The target is the probable GTP-binding protein EngB from bacteria.

Target sequence: MIVKVRDARYAGTIYEKLPRLPQVAFAGRSNVGKSSLINALLNRKSLVKTSKQPGKTKNINFFRVDLVDLPSLYMVDLPGYGYARVPHGMKSAWDGLADRYFRGNGDLKILMVLTDIRRAPGPEELVALNLARASGAKPLIIATKADKLTYSAKVRRVTELAASIGAMLIPASTTTREGIDTIWECIISEISP

Starting binder sequence: RIKIDFDNMTLEDLIKAFEERNKDLNEKYKKIIEKLYKILKSYKKISKGAKKLMLEYLYAFLQ

Modelled complex:
Amino acid sequence: MIVKVRDARYAGTIYEKLPRLPQVAFAGRSNVGKSSLINALLNRKSLVKTSKQPGKTKNINFFRVDLVDLPSLYMVDLPGYGYARVPHGMKSAWDGLADRYFRGNGDLKILMVLTDIRRAPGPEELVALNLARASGAKPLIIATKADKLTYSAKVRRVTELAASIGAMLIPASTTTREGIDTIWECIISEISP
Amino acid sequence: RIKIDFDNMTLEDLIKAFEERNKDLNEKYKKIIEKLYKILKSYKKISKGAKKLMLEYLYAFLQ
């Protein structure tokens, strides 16, 4: 299957002001390659901005994606998690997302949970998977930077990581475009009637 | 490569398919196959290509 993006553009931060469409959301630690992956899926260089410093905006960013001969959708860029330097008495932006985004969101179809293929996943990935399931969305693990491993190392890592986390896992690389078509196949499968 | 009907597959079917290709399957590997079977069954509508890819990685891992 070849997916062609007709147009992709920033749509805002307030879903209630947007036309309703299926959503595919992206979560992960800072520097995991989330913005790069979304841009690669859309064949864009910098539509989704990279690098957020701790304490910066915690917006949920919606990007409208129009496809050739396929349904339109939102790609949703969620705030990153794993920040260790949260002021006393303040929750990270991720801690509030259960109520702000996931609860009652029947339009969320897939949550892409990004993890670097070379690093151990943490409890934040498990929390994200559980939030997706509780909302009725399908969780997928995207193991980023797959080009950094040899084939034999990748085979071992993918199998063990998927079994450890308990979710389907797709290795991906924005450098080689490994996994990009498979990710689109999953998206289309979920948003098509 | 493994040809599988994901909607009707049993765990025994999957184990037998791997045993046909690796007669020395030990208990550690059977537990990994069981975990991956449960994962695959929990996804009903997701792409068959993604499921097949995950099984191909498992097959390569067990070789």

All structures and binding effects described here are computed predictions, and none has been measured.

## Candidate 1

The change p.Tyr57His, in binder helix 3, scores far below the starting design. Tyr57 lies against target Lys154, Val155, Val158 and Pro171, and its backbone hydrogen-bonds to Thr159. With histidine, no reliable complex is predicted. A smaller, more polar ring probably covers this largely nonpolar patch poorly.

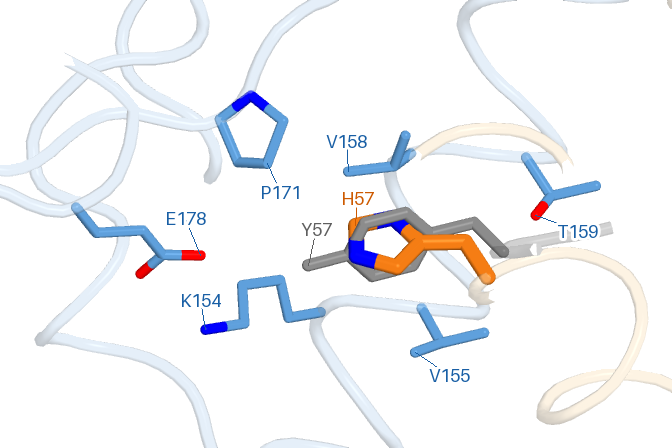
The p.Tyr57His change near target Lys154, Val155, Val158 and Pro171, with the old side chain gray, the new one orange and target residues blue. Here and below, any dashes link polar atoms that lie close in one sampled model; some don't hold up in repeat predictions, and the text doesn't count them.

## Candidate 2

In the binder loop between helices 2 and 3, p.Tyr43Phe is predicted to be deleterious. Tyr43 contacts target Lys138, Pro139, Leu140 and Met168, hydrogen-bonding to the backbones of Pro139 and Met168. Phenylalanine touches Lys138, Met168 and Glu190 but forms neither bond, and nearby binder residues also lose contacts. The missing hydroxyl may be what anchors the loop.

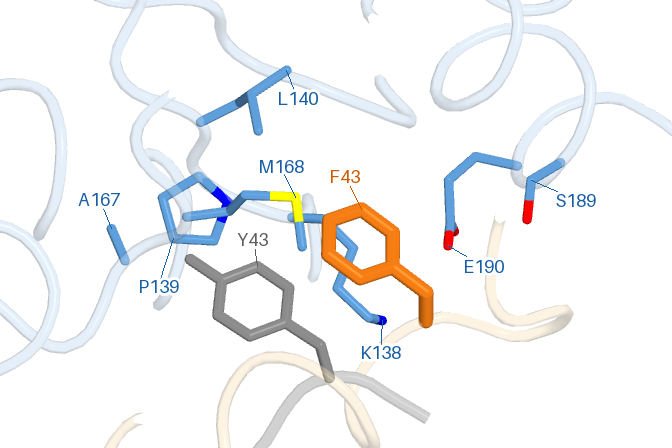
The p.Tyr43Phe change near target Lys138, Pro139, Met168 and Glu190.

## Candidate 3

A large predicted loss follows p.Ala60Ser, near the end of binder helix 3. Alanine rests on target Val155, whereas the serine variant has no dependable binding position. A hydroxyl may suit this nonpolar contact poorly, and serine is also less favorable in helices.

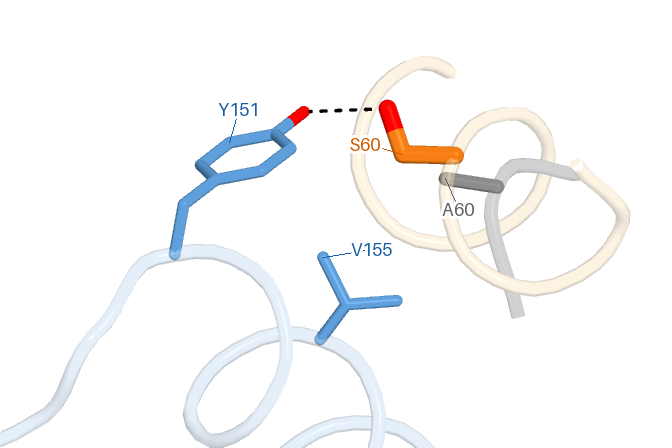
The p.Ala60Ser change beside target Tyr151 and Val155.

## Candidate 4

At the same position, p.Ala60Leu is predicted to be neutral. Leucine contacts target Val155 just as alanine does and gains no other partner. The site appears to accept a larger nonpolar group without rewarding it, and the working design keeps Ala60.

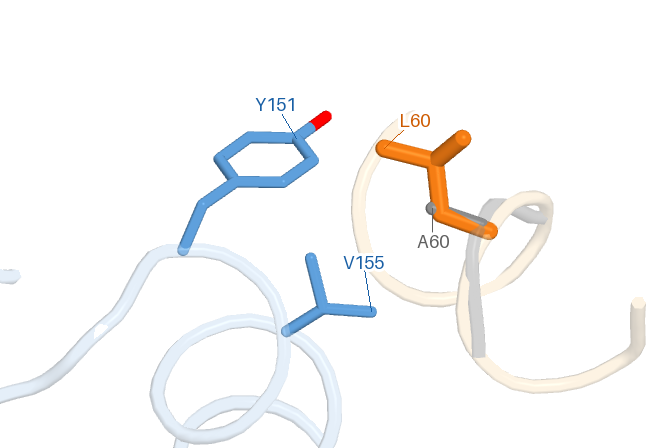
The p.Ala60Leu change beside target Tyr151 and Val155.

## Candidate 5

With p.Leu53Phe in helix 3, the binder is expected to be much weaker. Leu53 only grazes target Thr182, yet phenylalanine leaves the placement of the binder uncertain. That light contact does not explain the loss, although the rigid ring could disturb local packing.

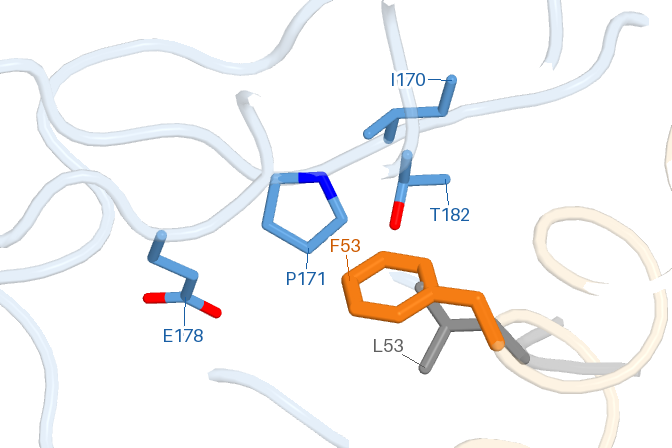
The p.Leu53Phe change near target Pro171, Glu178 and Thr182.

## Candidate 6

The predicted effect of p.Ile32Gly, in binder helix 2, is negative. Isoleucine brushes target Thr159, while glycine makes no persistent target contact. One turn along, binder Leu36 loses its packing against target Ala162 and Ala163, suggesting that flexible glycine loosens this stretch of helix.

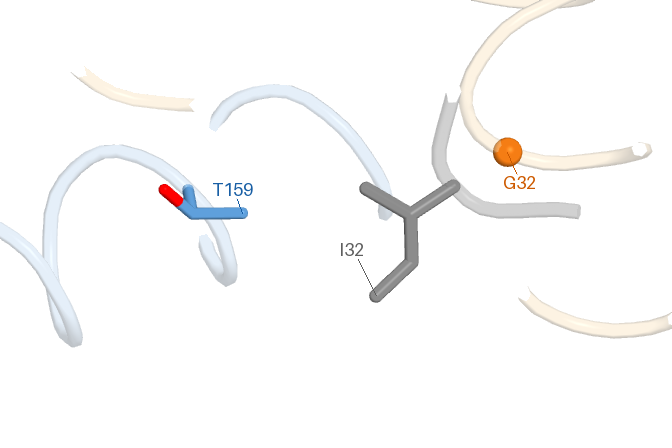
The p.Ile32Gly change beside target Thr159.

## Candidate 7

The change p.Ala50Arg, early in binder helix 3, scores far below the working design. Alanine makes faint contact with target Met168, Thr182 and Cys186, and arginine yields no trustworthy complex. A long, charged side chain is probably difficult to fit among these uncharged residues.

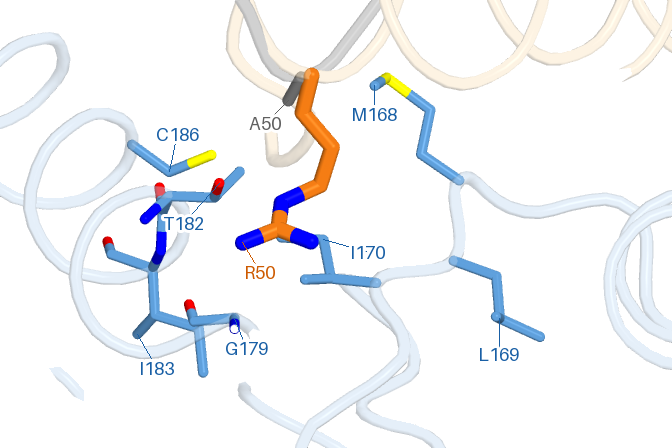
The p.Ala50Arg variant laid onto the working design's pose, near target Met168, Thr182 and Cys186.

## Candidate 8

For p.Gly49Val, also in binder helix 3, no appreciable effect is predicted. Valine turns a marginal contact with target Glu185 into packing, while binder Leu36 loses contact with target Ala163. These differences may offset each other, and Gly49 stays.

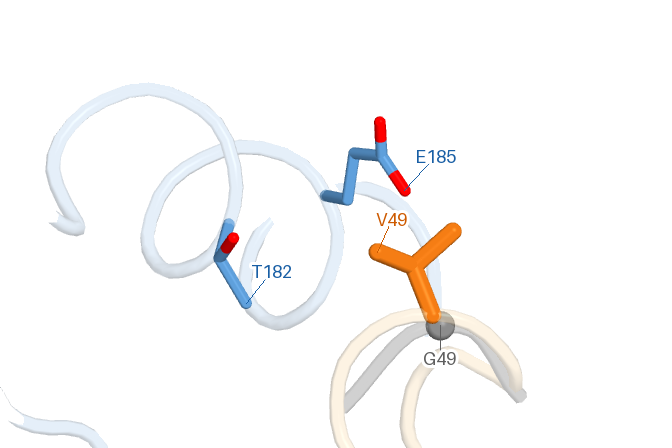
The p.Gly49Val change beside target Thr182 and Glu185.

## Candidate 9

In binder helix 2, p.Ile39Tyr is predicted to be strongly deleterious. Ile39 sits against the target loop formed by Gly166, Ala167 and Met168. The tyrosine variant cannot be placed with confidence, perhaps because its long ring prevents a close approach to this loop.

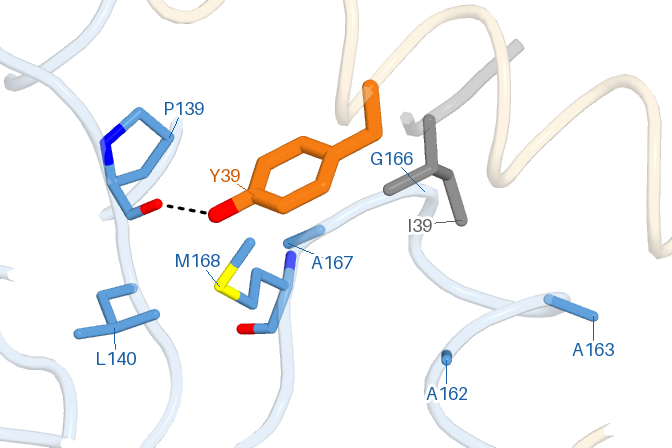
The p.Ile39Tyr change near target Gly166, Ala167 and Met168.

## Candidate 10

The change p.Ile39Lys gives a large predicted loss. Lysine puts a charge where isoleucine meets target Gly166, Ala167 and Met168, and no reliable binding arrangement emerges. Together, the tyrosine and lysine results suggest that this surface prefers a compact, nonpolar side chain.

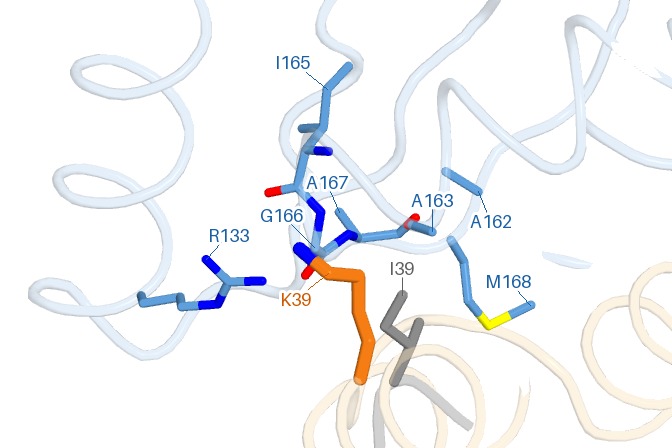
The p.Ile39Lys variant laid onto the working design's pose, near target Arg133, Gly166, Ala167 and Met168.

## Candidate 11

Back in the binder loop, p.Tyr43Ile scores below the working design. Of tyrosine's target partners, isoleucine retains only Met168, without hydrogen bonding. Binder Ile32 gains contact with target Ala163, but binder Ile46, Lys51 and Met54 lose their packing on target Leu140, Met168 and Ala162, respectively. A short aliphatic group seems unable to replace the ring and hydroxyl.

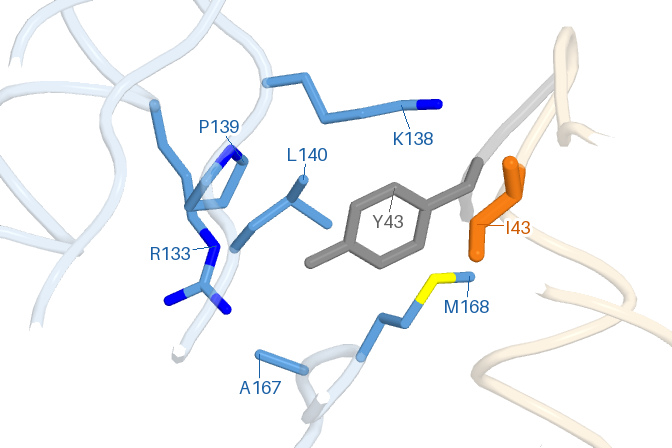
The p.Tyr43Ile change near target Lys138, Pro139, Leu140 and Met168.

## Candidate 12

The p.Tyr43Trp candidate is expected to be a weaker binder. Tryptophan spreads across target Ile110, Lys138, Leu140, Met168, Cys186 and Glu190, and binder Lys45 gains a hydrogen bond to the backbone of target Pro193. However, tyrosine's hydrogen bonds disappear, as do the same neighboring contacts lost with isoleucine. Broader packing apparently does not compensate.

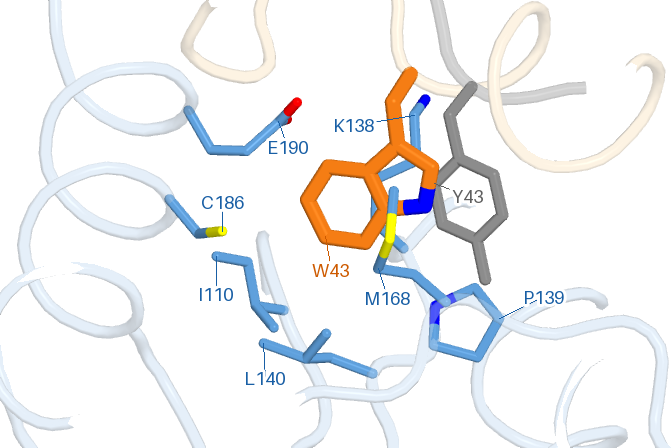
The p.Tyr43Trp change among target Ile110, Lys138, Leu140, Met168, Cys186 and Glu190.

## Candidate 13

For p.Tyr43Met, the predicted effect is negative. Methionine contacts only target Met168, and binder Ile46, Lys51 and Met54 again lose packing. Every replacement of Tyr43 gives up the hydrogen bonds to the backbones of target Pro139 and Met168, which points to those bonds as a common cause.

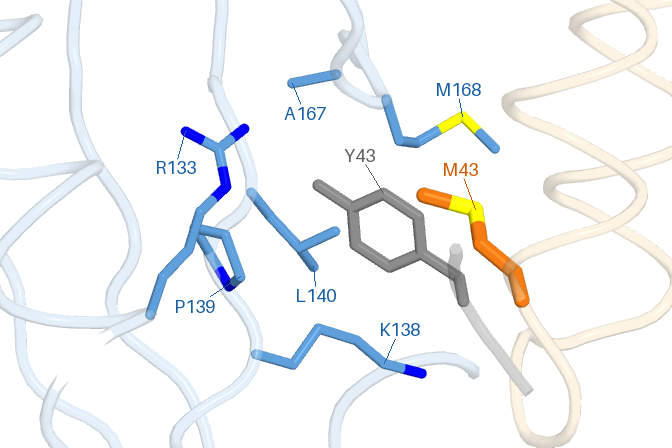
The p.Tyr43Met change near target Lys138, Pro139, Leu140 and Met168.

## Candidate 14

Further along the binder loop, p.Lys45Tyr scores far below the working design. Lys45 hydrogen-bonds through its own backbone to target Ser189 and also bonds to the backbone of target Ser192. With tyrosine, the modelled complex is unreliable. A flexible, positively charged side chain may suit the target's C-terminal end better than a bulky ring.

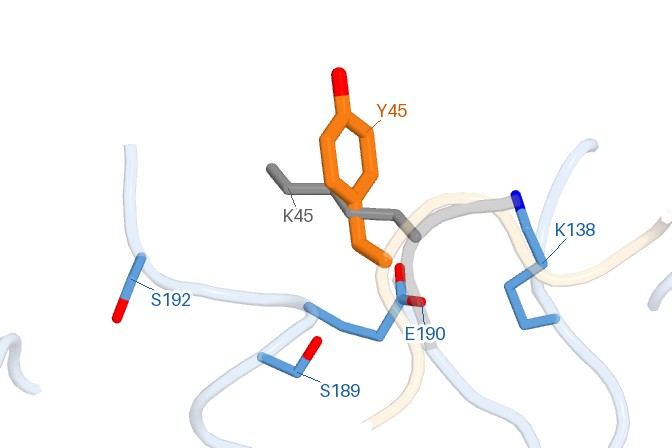
The p.Lys45Tyr change near target Ser189, Glu190 and Ser192.

## Candidate 15

Near the end of binder helix 3, p.Phe61Tyr is predicted to be beneficial. Tyrosine preserves phenylalanine's packing against target Arg156, Thr159 and Glu160 and adds a hydrogen bond to Glu160. Its hydroxyl plausibly suits this polar surface, outweighing a lost contact between binder Met54 and target Ala162. The change enters the working design.

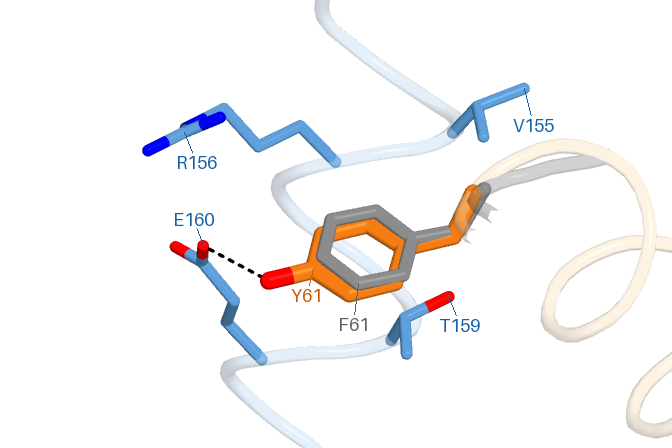
The p.Phe61Tyr change beside target Arg156, Thr159 and Glu160.

## Candidate 16

Added to the working design, which now carries Tyr61, p.Tyr57Phe is predicted to be neutral. Phenylalanine keeps the packing on target Lys154, Val155, Val158 and Pro171 and the bond from its own backbone to Thr159. Given the histidine result, a hydrophobic ring appears to matter here, while the hydroxyl is dispensable. Tyr57 is retained.

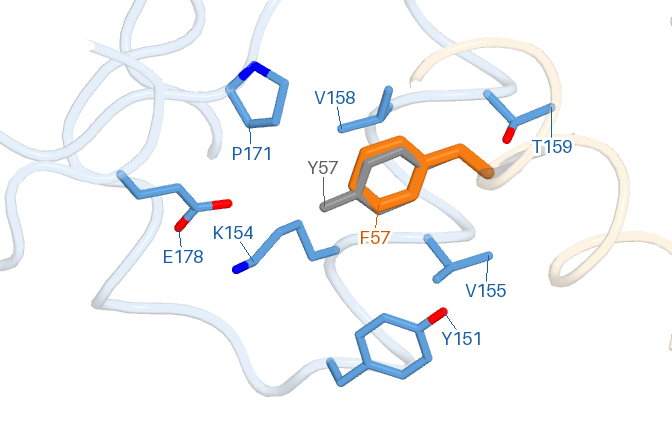
The p.Tyr57Phe change near target Lys154, Val155, Val158 and Pro171.

## Candidate 17

In binder helix 3, p.Met54Gln produces a large predicted gain. Glutamine keeps methionine's contact with target Met168 and adds a hydrogen bond to the backbone of target Leu169. Elsewhere, binder Lys28 forms a salt bridge with target Glu160, and binder Ala50 settles against target Met168. The amide probably satisfies a backbone group that methionine leaves unpaired and may help seat the whole binder. This change is carried forward.

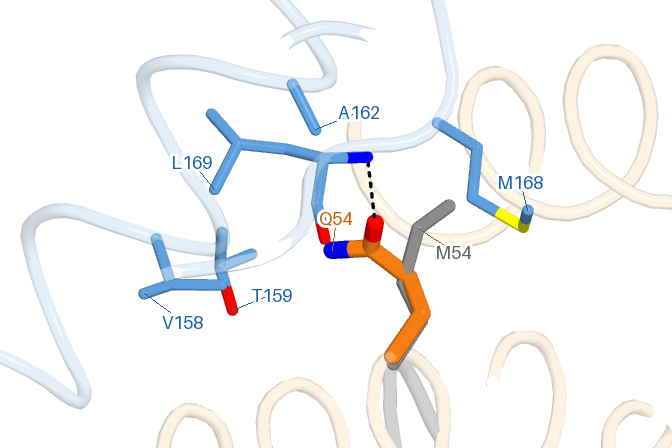
The p.Met54Gln change near target Ala162, Met168 and Leu169.

## Final design

The best design is candidate 17, which combines p.Phe61Tyr and p.Met54Gln. It scores far above the starting design, and its interface is predicted with confidence.

Final binder sequence: RIKIDFDNMTLEDLIKAFEERNKDLNEKYKKIIEKLYKILKSYKKISKGAKKLQLEYLYAYLQ

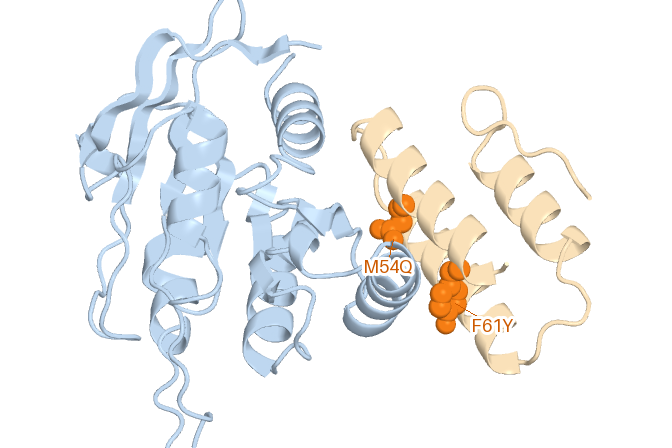
The whole final complex, with the target pale blue, the binder pale orange and the side chains that differ from the start as orange spheres.

## What the target wants from a binder

The predictions favor close packing around target Met168, supplied by binder Ile39, Leu40, Tyr43, Ile46, Ala50 and Gln54, together with hydrogen bonds to the nearby target backbone. Tyrosine at binder position 43 bonds to Pro139 and Met168, and glutamine at 54 bonds to Leu169. Lysine at 45 adds a bond to the backbone of target Ser192.

Along the target helix spanning Lys154 to Glu160, the predictions favor tyrosine or phenylalanine at binder position 57, a nonpolar alanine or leucine at 60, and tyrosine at 61. Target Glu160 pairs with both Tyr61 and Lys28 of the binder. Position 49 tolerates glycine or valine.

On the binder, the predictions disfavor replacing Tyr43, even with another aromatic residue, and introducing bulk or charge at 39 or 50. They also disfavor glycine at 32, tyrosine at 45, phenylalanine at 53, histidine at 57 and serine at 60. Both predicted gains come from side chains of similar size to the originals that keep their packing and add a hydrogen bond to the target.